Biochemist: The target is a universal stress protein from Desulfonatronum thiosulfatophilum: MQIKKILCAVDFSPVSDKVADYAKSLAGPLDAEIICIHVVPSGTIYADFGIPMNSMESFCTTMITEGEKTLAAFNEKHFYDKQYRAKVTCGDFSEQILACAKEEQVDMIVMGTHGRKGMDKLLFGSVAEKVLRQAPCPVVAIRPS

The starting design is a 92-residue minibinder: DLEELIEEIYELLEEKYPDYADAVEEIISILYFYMFRVKNNEKAKEKFREMLEEFIKELEEMPDSPEAKKKVMKKIIIKLMSFQNYLAKVLQ

Backbone model:
Amino acid sequence: MQIKKILCAVDFSPVSDKVADYAKSLAGPLDAEIICIHVVPSGTIYADFGIPMNSMESFCTTMITEGEKTLAAFNEKHFYDKQYRAKVTCGDFSEQILACAKEEQVDMIVMGTHGRKGMDKLLFGSVAEKVLRQAPCPVVAIRPS
Amino acid sequence: DLEELIEEIYELLEEKYPDYADAVEEIISILYFYMFRVKNNEKAKEKFREMLEEFIKELEEMPDSPEAKKKVMKKIIIKLMSFQNYLAKVLQ
């Protein structure tokens, strides 16, 4: 197997810098392309709390625009000397990460885990767990500590 | 610090909204995104901290009823959405 495409999932949490650093460290020796994805929440569950759909659509549109700007700056900081592409999508986190991995035919996913809560019991957060179960390729899970 | 406040909100949301794990994860994702965006702007950081402290107070003082849970969550979501409008103007 050749590793030529690495999907790097960035949620801008404190672990995101470490996630990017690992993706860069792996991509360098492999001469691999980095695809960075940020997922904007779809907001489908906001309907349960009486938020109008047009307000949700406007919020999602704005969050995509701001996500693109923020991810561009993030990628320039971490990947300025690498081949990379950026994607900002909207929807369920695990579904969007998995869909991107399949569509782009990535050879590896690098992503953060939720390591603060239940450290003794939980190995991964719910998003990382869903991705690990269904990923079409190896997953490198990066803990915060 | 801001990360500690977000973690406290996460714990409160999980405690108060056990049946809404997806909504909780979405809210926390938005809070981390905001924290990242404000890190180099002290005025925006202070306004963000004030919002986080307001969320903690609302969640701690929330009556234990389904009606209160919906009202408080709606208030939190509306405040998150309006904070994005603030950041879009201030951060360019």

Where do they meet?

Structural biologist: Every structure and binding effect here comes from prediction, not from laboratory measurement. Binder helix 2 runs along a largely hydrophobic surface that includes target F12, P14, P41, I45, M63 and F74. Helix 4 meets target Y46, F49, I51 and F59, while helix 1 reaches P14 and R116. The starting design is our first reference.

Biochemist: Does the binder swap Y32W favour binding or disfavour it?

Structural biologist: Neither, the prediction suggests. Both rings rest against target S13 and P14 from helix 2. Aromatic faces suit proline, and tyrosine may already cover this patch adequately.

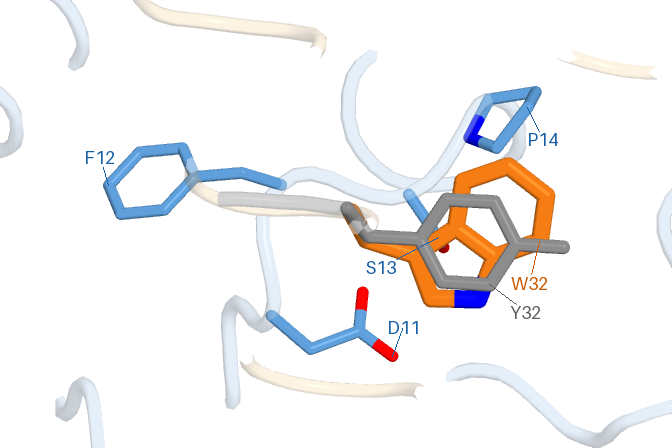
Y32W beside target F12, S13 and P14, with the old side chain gray, the new one orange and target residues blue. Each close-up shows one of several predicted models, with close polar atoms joined by dashes; the description keeps to bonds found in a majority of the models.

Biochemist: Does E7L weaken or strengthen the association?

Structural biologist: It is predicted to do neither. In helix 1, glutamate lies against target R116, whereas leucine only grazes G115. Elsewhere, binder E26 gains a hydrogen bond to target Y46, but the reference stays.

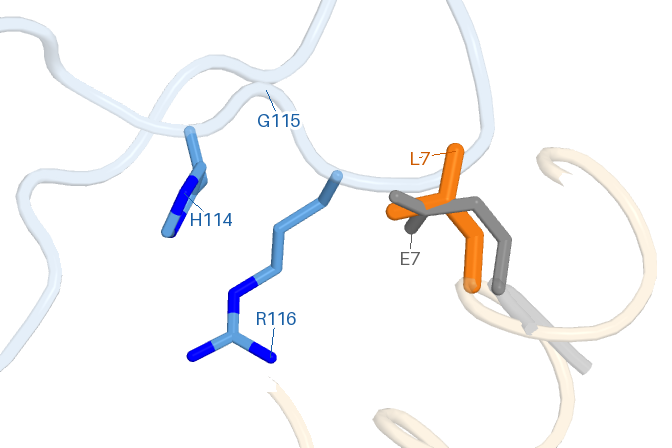
E7L near target H114, G115 and R116.

Biochemist: Does Y32W/Y34F/F36Y make the binder less effective?

Structural biologist: No, more effective in the model, so this becomes the reference. W32 keeps target S13 and P14, F34 only brushes M63, and Y36 retains F12, T70 and F74. Binder E26 also hydrogen-bonds to target Y46, and binder E14 settles against R116. Y32W alone makes no clear difference, so the other swaps or the combination probably matter, though the contacts don't show how.

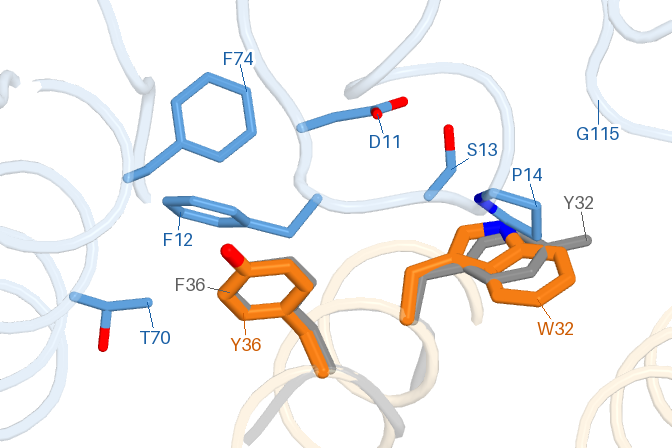
Y32W and F36Y with target F12, S13, P14, T70 and F74.

Biochemist: True or false: the I30E/F33Q/Y36H variant binds less tightly than the reference.

Structural biologist: True, far less tightly by prediction. In helix 2, I30 normally touches target P41, F59 and M63, and F33 spans F12, M63, E66, G67 and T70. Now Q33 keeps only F12, H36 has no stable partner, and the binder shifts. E30 hydrogen-bonds to target H38 and pairs with R116, but that apparently cannot repay the lost hydrophobic burial.

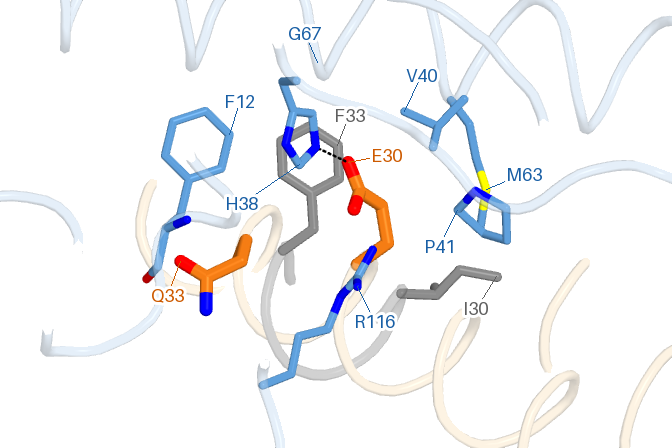
I30E and F33Q among target F12, H38, P41, M63 and R116.

Biochemist: How does E7M stack up against the reference?

Structural biologist: Roughly level, as modelled. Glutamate now only skims the target loop from G115 to K117. Methionine lies against R116, but that contact seems to add little.

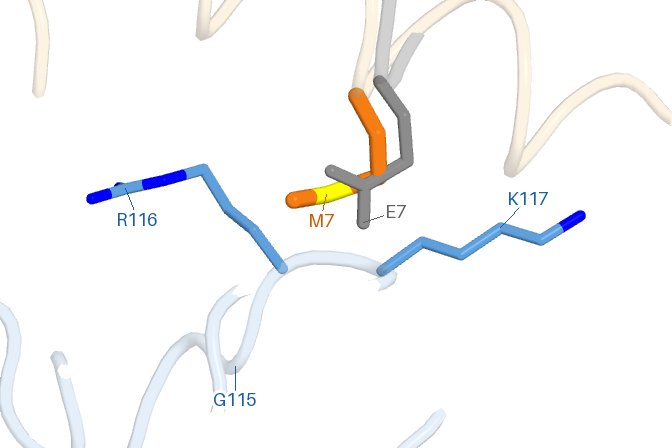
E7M beside target G115, R116 and K117.

Biochemist: Does R37H/K70M/K74M strengthen or weaken the complex?

Structural biologist: It weakens the predicted complex greatly. Binder R37 in helix 2 forms a salt bridge with target E66; the shorter, mostly neutral histidine touches T70 instead. Both methionines in helix 4 contact target F49, and binder E26 loses Y46. The broken salt bridge is a plausible cause, but no variant isolates it.

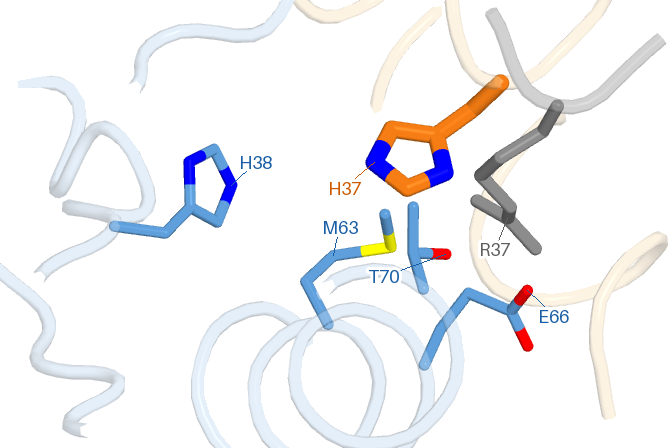
R37H near target M63, E66 and T70.

Biochemist: Does E7K/M73Y/Q84R favour binding or disfavour it?

Structural biologist: Disfavours it, according to the model. K7 hardly reaches the target, and Y73 meets target F49 as methionine does, although binder I77 loses that ring. In helix 4, Q84 lies on target F59, T62 and M63. Arginine adds hydrogen bonds to T62 and the backbone of S58 and F59, but leaves M63. A charge may suit this largely nonpolar patch poorly, though the other swaps could contribute.

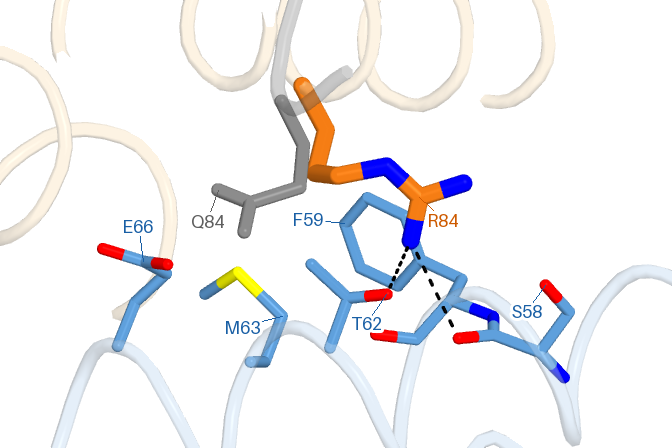
Q84R with target S58, F59, T62 and M63.

Biochemist: Does E7Y/E25D/E26L weaken or strengthen the association?

Structural biologist: Neither, in the prediction. Y7 just brushes target G115, and D25 gains a hydrogen bond to S126. L26 gives up the hydrogen bond to target Y46 while fitting against P41, S42, I45 and Y46. The gains may offset that loss.

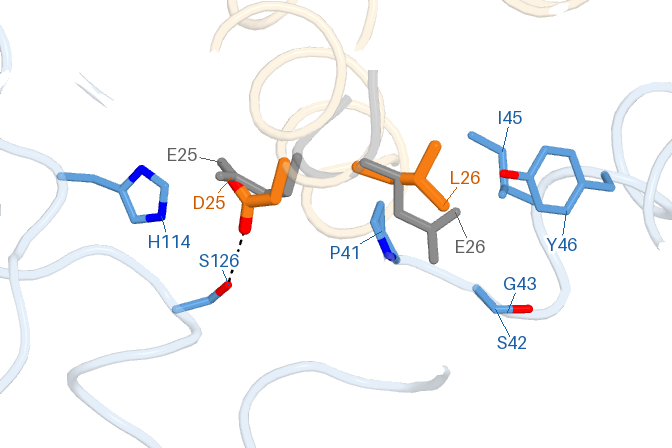
E25D and E26L near target P41, I45, Y46 and S126.

Biochemist: Does F33T/Y36F/Q84R make the binder less effective?

Structural biologist: Yes, it is expected to be less effective. Threonine retains only target M63 from the broad footprint of F33, and F36 loses F12. R84 forms a salt bridge with target E66 but again leaves M63. I suspect the missing ring at binder position 33, although arginine at 84 may share the blame.

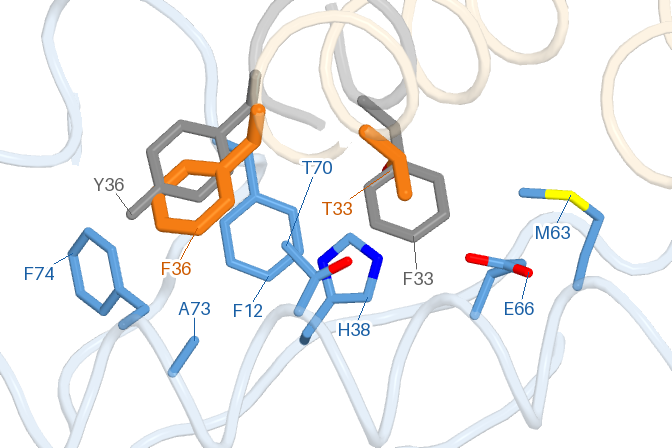
F33T and Y36F with target F12, M63, T70 and F74.

Biochemist: True or false: the Y17E variant binds less tightly than the reference.

Structural biologist: True, the predicted loss is large, and the model cannot place the binder reliably. Y17 sits in a binder loop and makes only glancing contact with target F49, which doesn't explain so much damage. Perhaps the ring supports the binder's own fold.

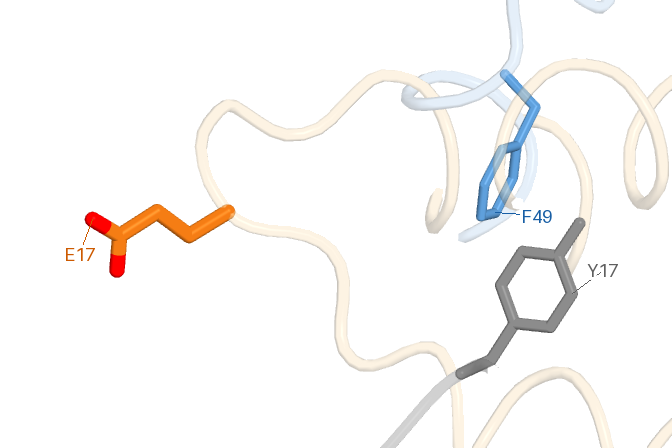
Y17E laid onto the reference pose, near target F49.

Biochemist: Where does Y20N/I27V/M35W stand against the reference?

Structural biologist: About level in predicted binding. In the binder loop, N20 loses most of tyrosine's contact with target F49, and V27 lacks isoleucine's light touch on Y46. W35 adds target S13 to P14, while binder A23 picks up F49. These small changes may cancel.

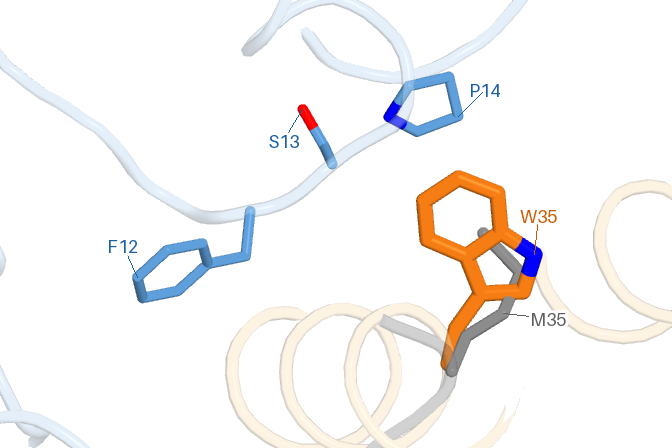
M35W beside target F12, S13 and P14.

Biochemist: Does E7R strengthen or weaken the complex?

Structural biologist: Neither, as computed. Arginine lies along target K117, where glutamate only skims the loop. Even reversing the charge has little effect, suggesting that this position is peripheral.

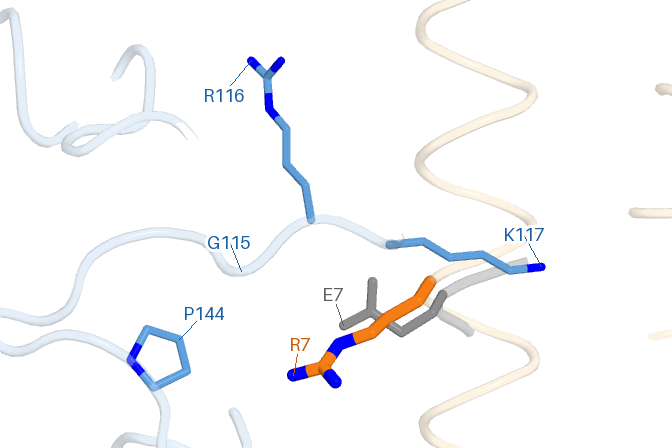
E7R near target G115, R116 and K117.

Biochemist: Does K74R favour binding or disfavour it?

Structural biologist: Neither, the model indicates. From helix 4, lysine grazes target F49, G50 and I51, while arginine hydrogen-bonds to the F49 backbone. Such a bond may gain little over bonding to water.

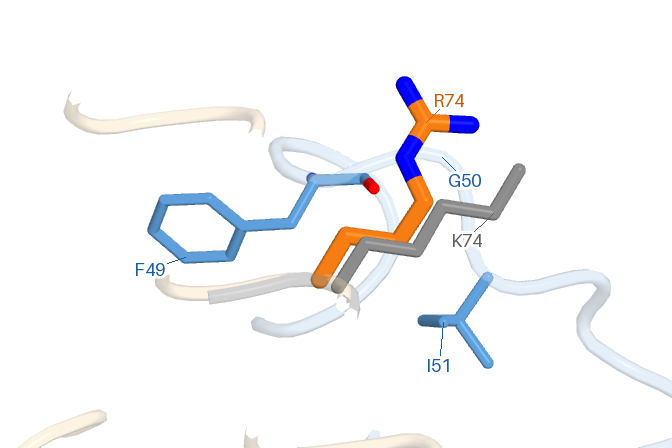
K74R beside target F49, G50 and I51.

Biochemist: Does Q84L weaken or strengthen the association?

Structural biologist: It strengthens the predicted association, and joins the three aromatic swaps in the new reference. Leucine keeps target F59, T62 and M63 and also reaches E66. Binder R37 gains a hydrogen bond to target T70, and binder A88 meets E66. A compact hydrocarbon probably suits the phenylalanine and methionine better than an amide, which must shed water to sit there.

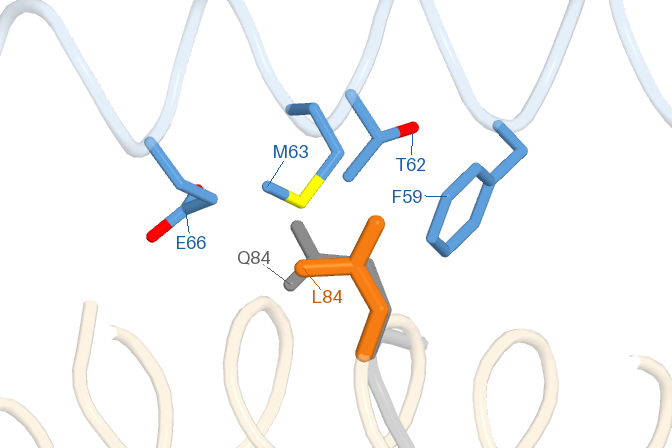
Q84L against target F59, T62, M63 and E66.

Biochemist: Does E3F/E14Y/I27L make the binder less effective?

Structural biologist: No, about equally effective in the model. F3 keeps target P14, and L27 still only brushes Y46. Y14 stays against target R116 without glutamate's salt bridge, so that ion pair seems replaceable, at least in this combination.

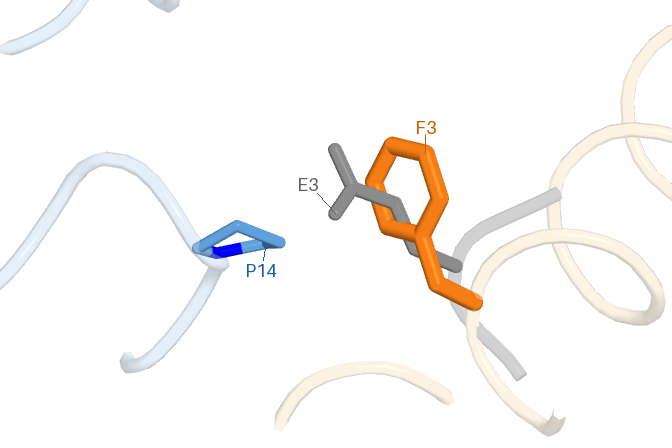
E3F beside target P14.

Biochemist: True or false: the E3A/I30T/L84Y variant binds less tightly than the reference.

Structural biologist: True, it is predicted to bind much less tightly. A3 lets go of target P14, T30 keeps P41 but loses F59, and Y84 retains F59, T62 and M63 but not E66. The binder shifts, and its E26 loses target Y46. A small polar residue at 30 or a bulky ring at 84 could disturb the fit, but I can't separate the three effects.

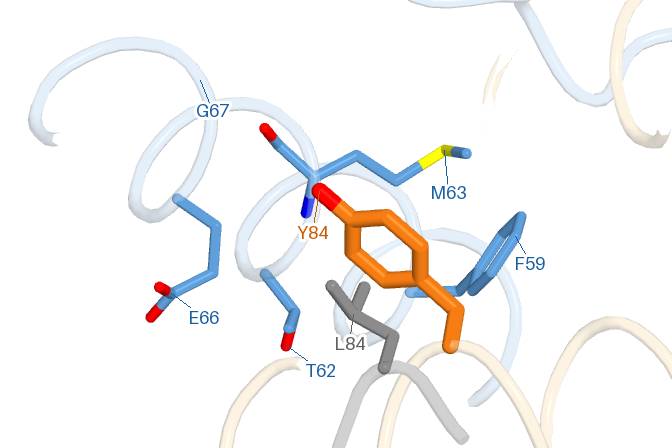
L84Y with target F59, T62, M63 and E66.

Biochemist: How does K70V compare with the reference?

Structural biologist: Roughly level, by prediction. Both side chains contact target F49 from helix 4, so a little hydrocarbon seems sufficient there. A new salt bridge between binder D22 and target K130 brings no evident benefit.

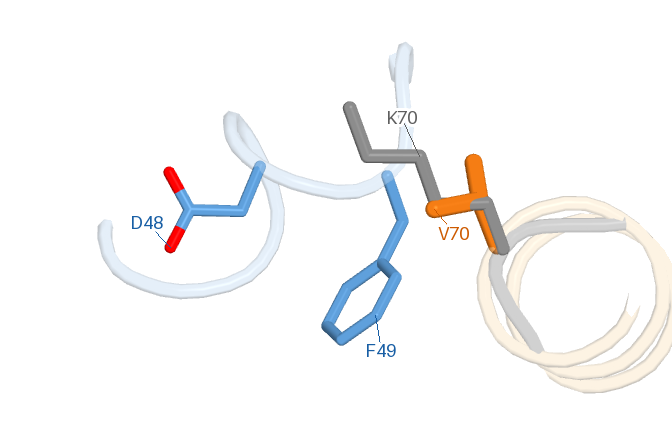
K70V near target D48 and F49.

Biochemist: Does Q92N strengthen or weaken the complex?

Structural biologist: Neither, in the computed result. At the binder's C-terminus, glutamine scarcely reaches target K69, whereas asparagine hydrogen-bonds to E66 and K69. Bonds from a potentially mobile chain end may be worth little.

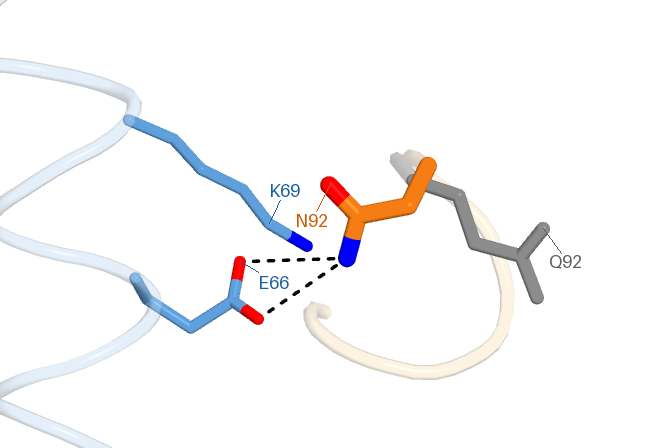
Q92N beside target E66 and K69.

Biochemist: With L84 in place, does K74R favour binding or disfavour it?

Structural biologist: Again neither, the prediction says. Arginine replaces lysine's faint contacts with hydrogen bonds to the backbone of target F49 and G50, yet the reference stands.

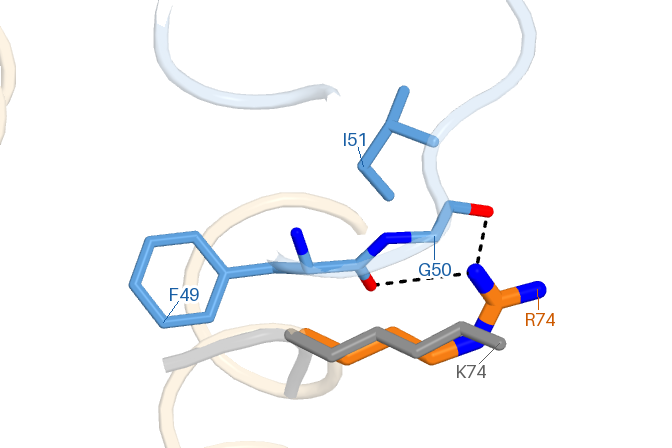
K74R with target F49, G50 and I51.

Biochemist: Which design comes out best overall?

Structural biologist: Y32W/Y34F/F36Y/Q84L, which has a confidently modelled interface and better predicted binding than the start: DLEELIEEIYELLEEKYPDYADAVEEIISILWFFMYRVKNNEKAKEKFREMLEEFIKELEEMPDSPEAKKKVMKKIIIKLMSFLNYLAKVLQ

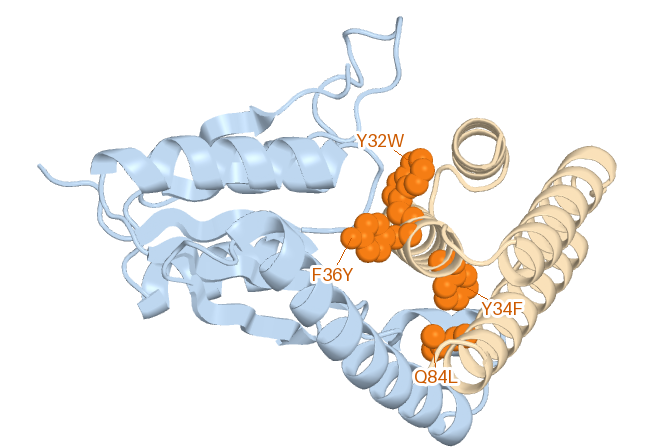
The whole final complex, with the target pale blue, the binder pale orange and side chains that differ from the start as orange spheres.

Biochemist: So what does this target want from a binder?

Structural biologist: The predictions favour hydrophobic coverage from two helices. On helix 2, that means an aliphatic residue at 30 against target P41 and F59, phenylalanine at 33 between F12 and M63, and aromatics at 32 for P14 and at 36 for F12, T70 and F74. Arginine at 37 complements target E66. Support for these choices comes mostly from combined swaps.

On helix 4, leucine at 84, against target F59 and M63, is the one gain traced to a single swap. Binder I77, I78 and M81 cover the region around target I51, though no variant probes them. Binder position 7 is tolerant, and extra hydrogen bonds from 74 or 92 bring no clear predicted gain.

The models argue for keeping binder Y17 despite its slight contact. They also caution against polar replacements at 30 and 33, histidine at 36 or 37, and arginine or tyrosine at 84, all seen only in combinations predicted to bind less well.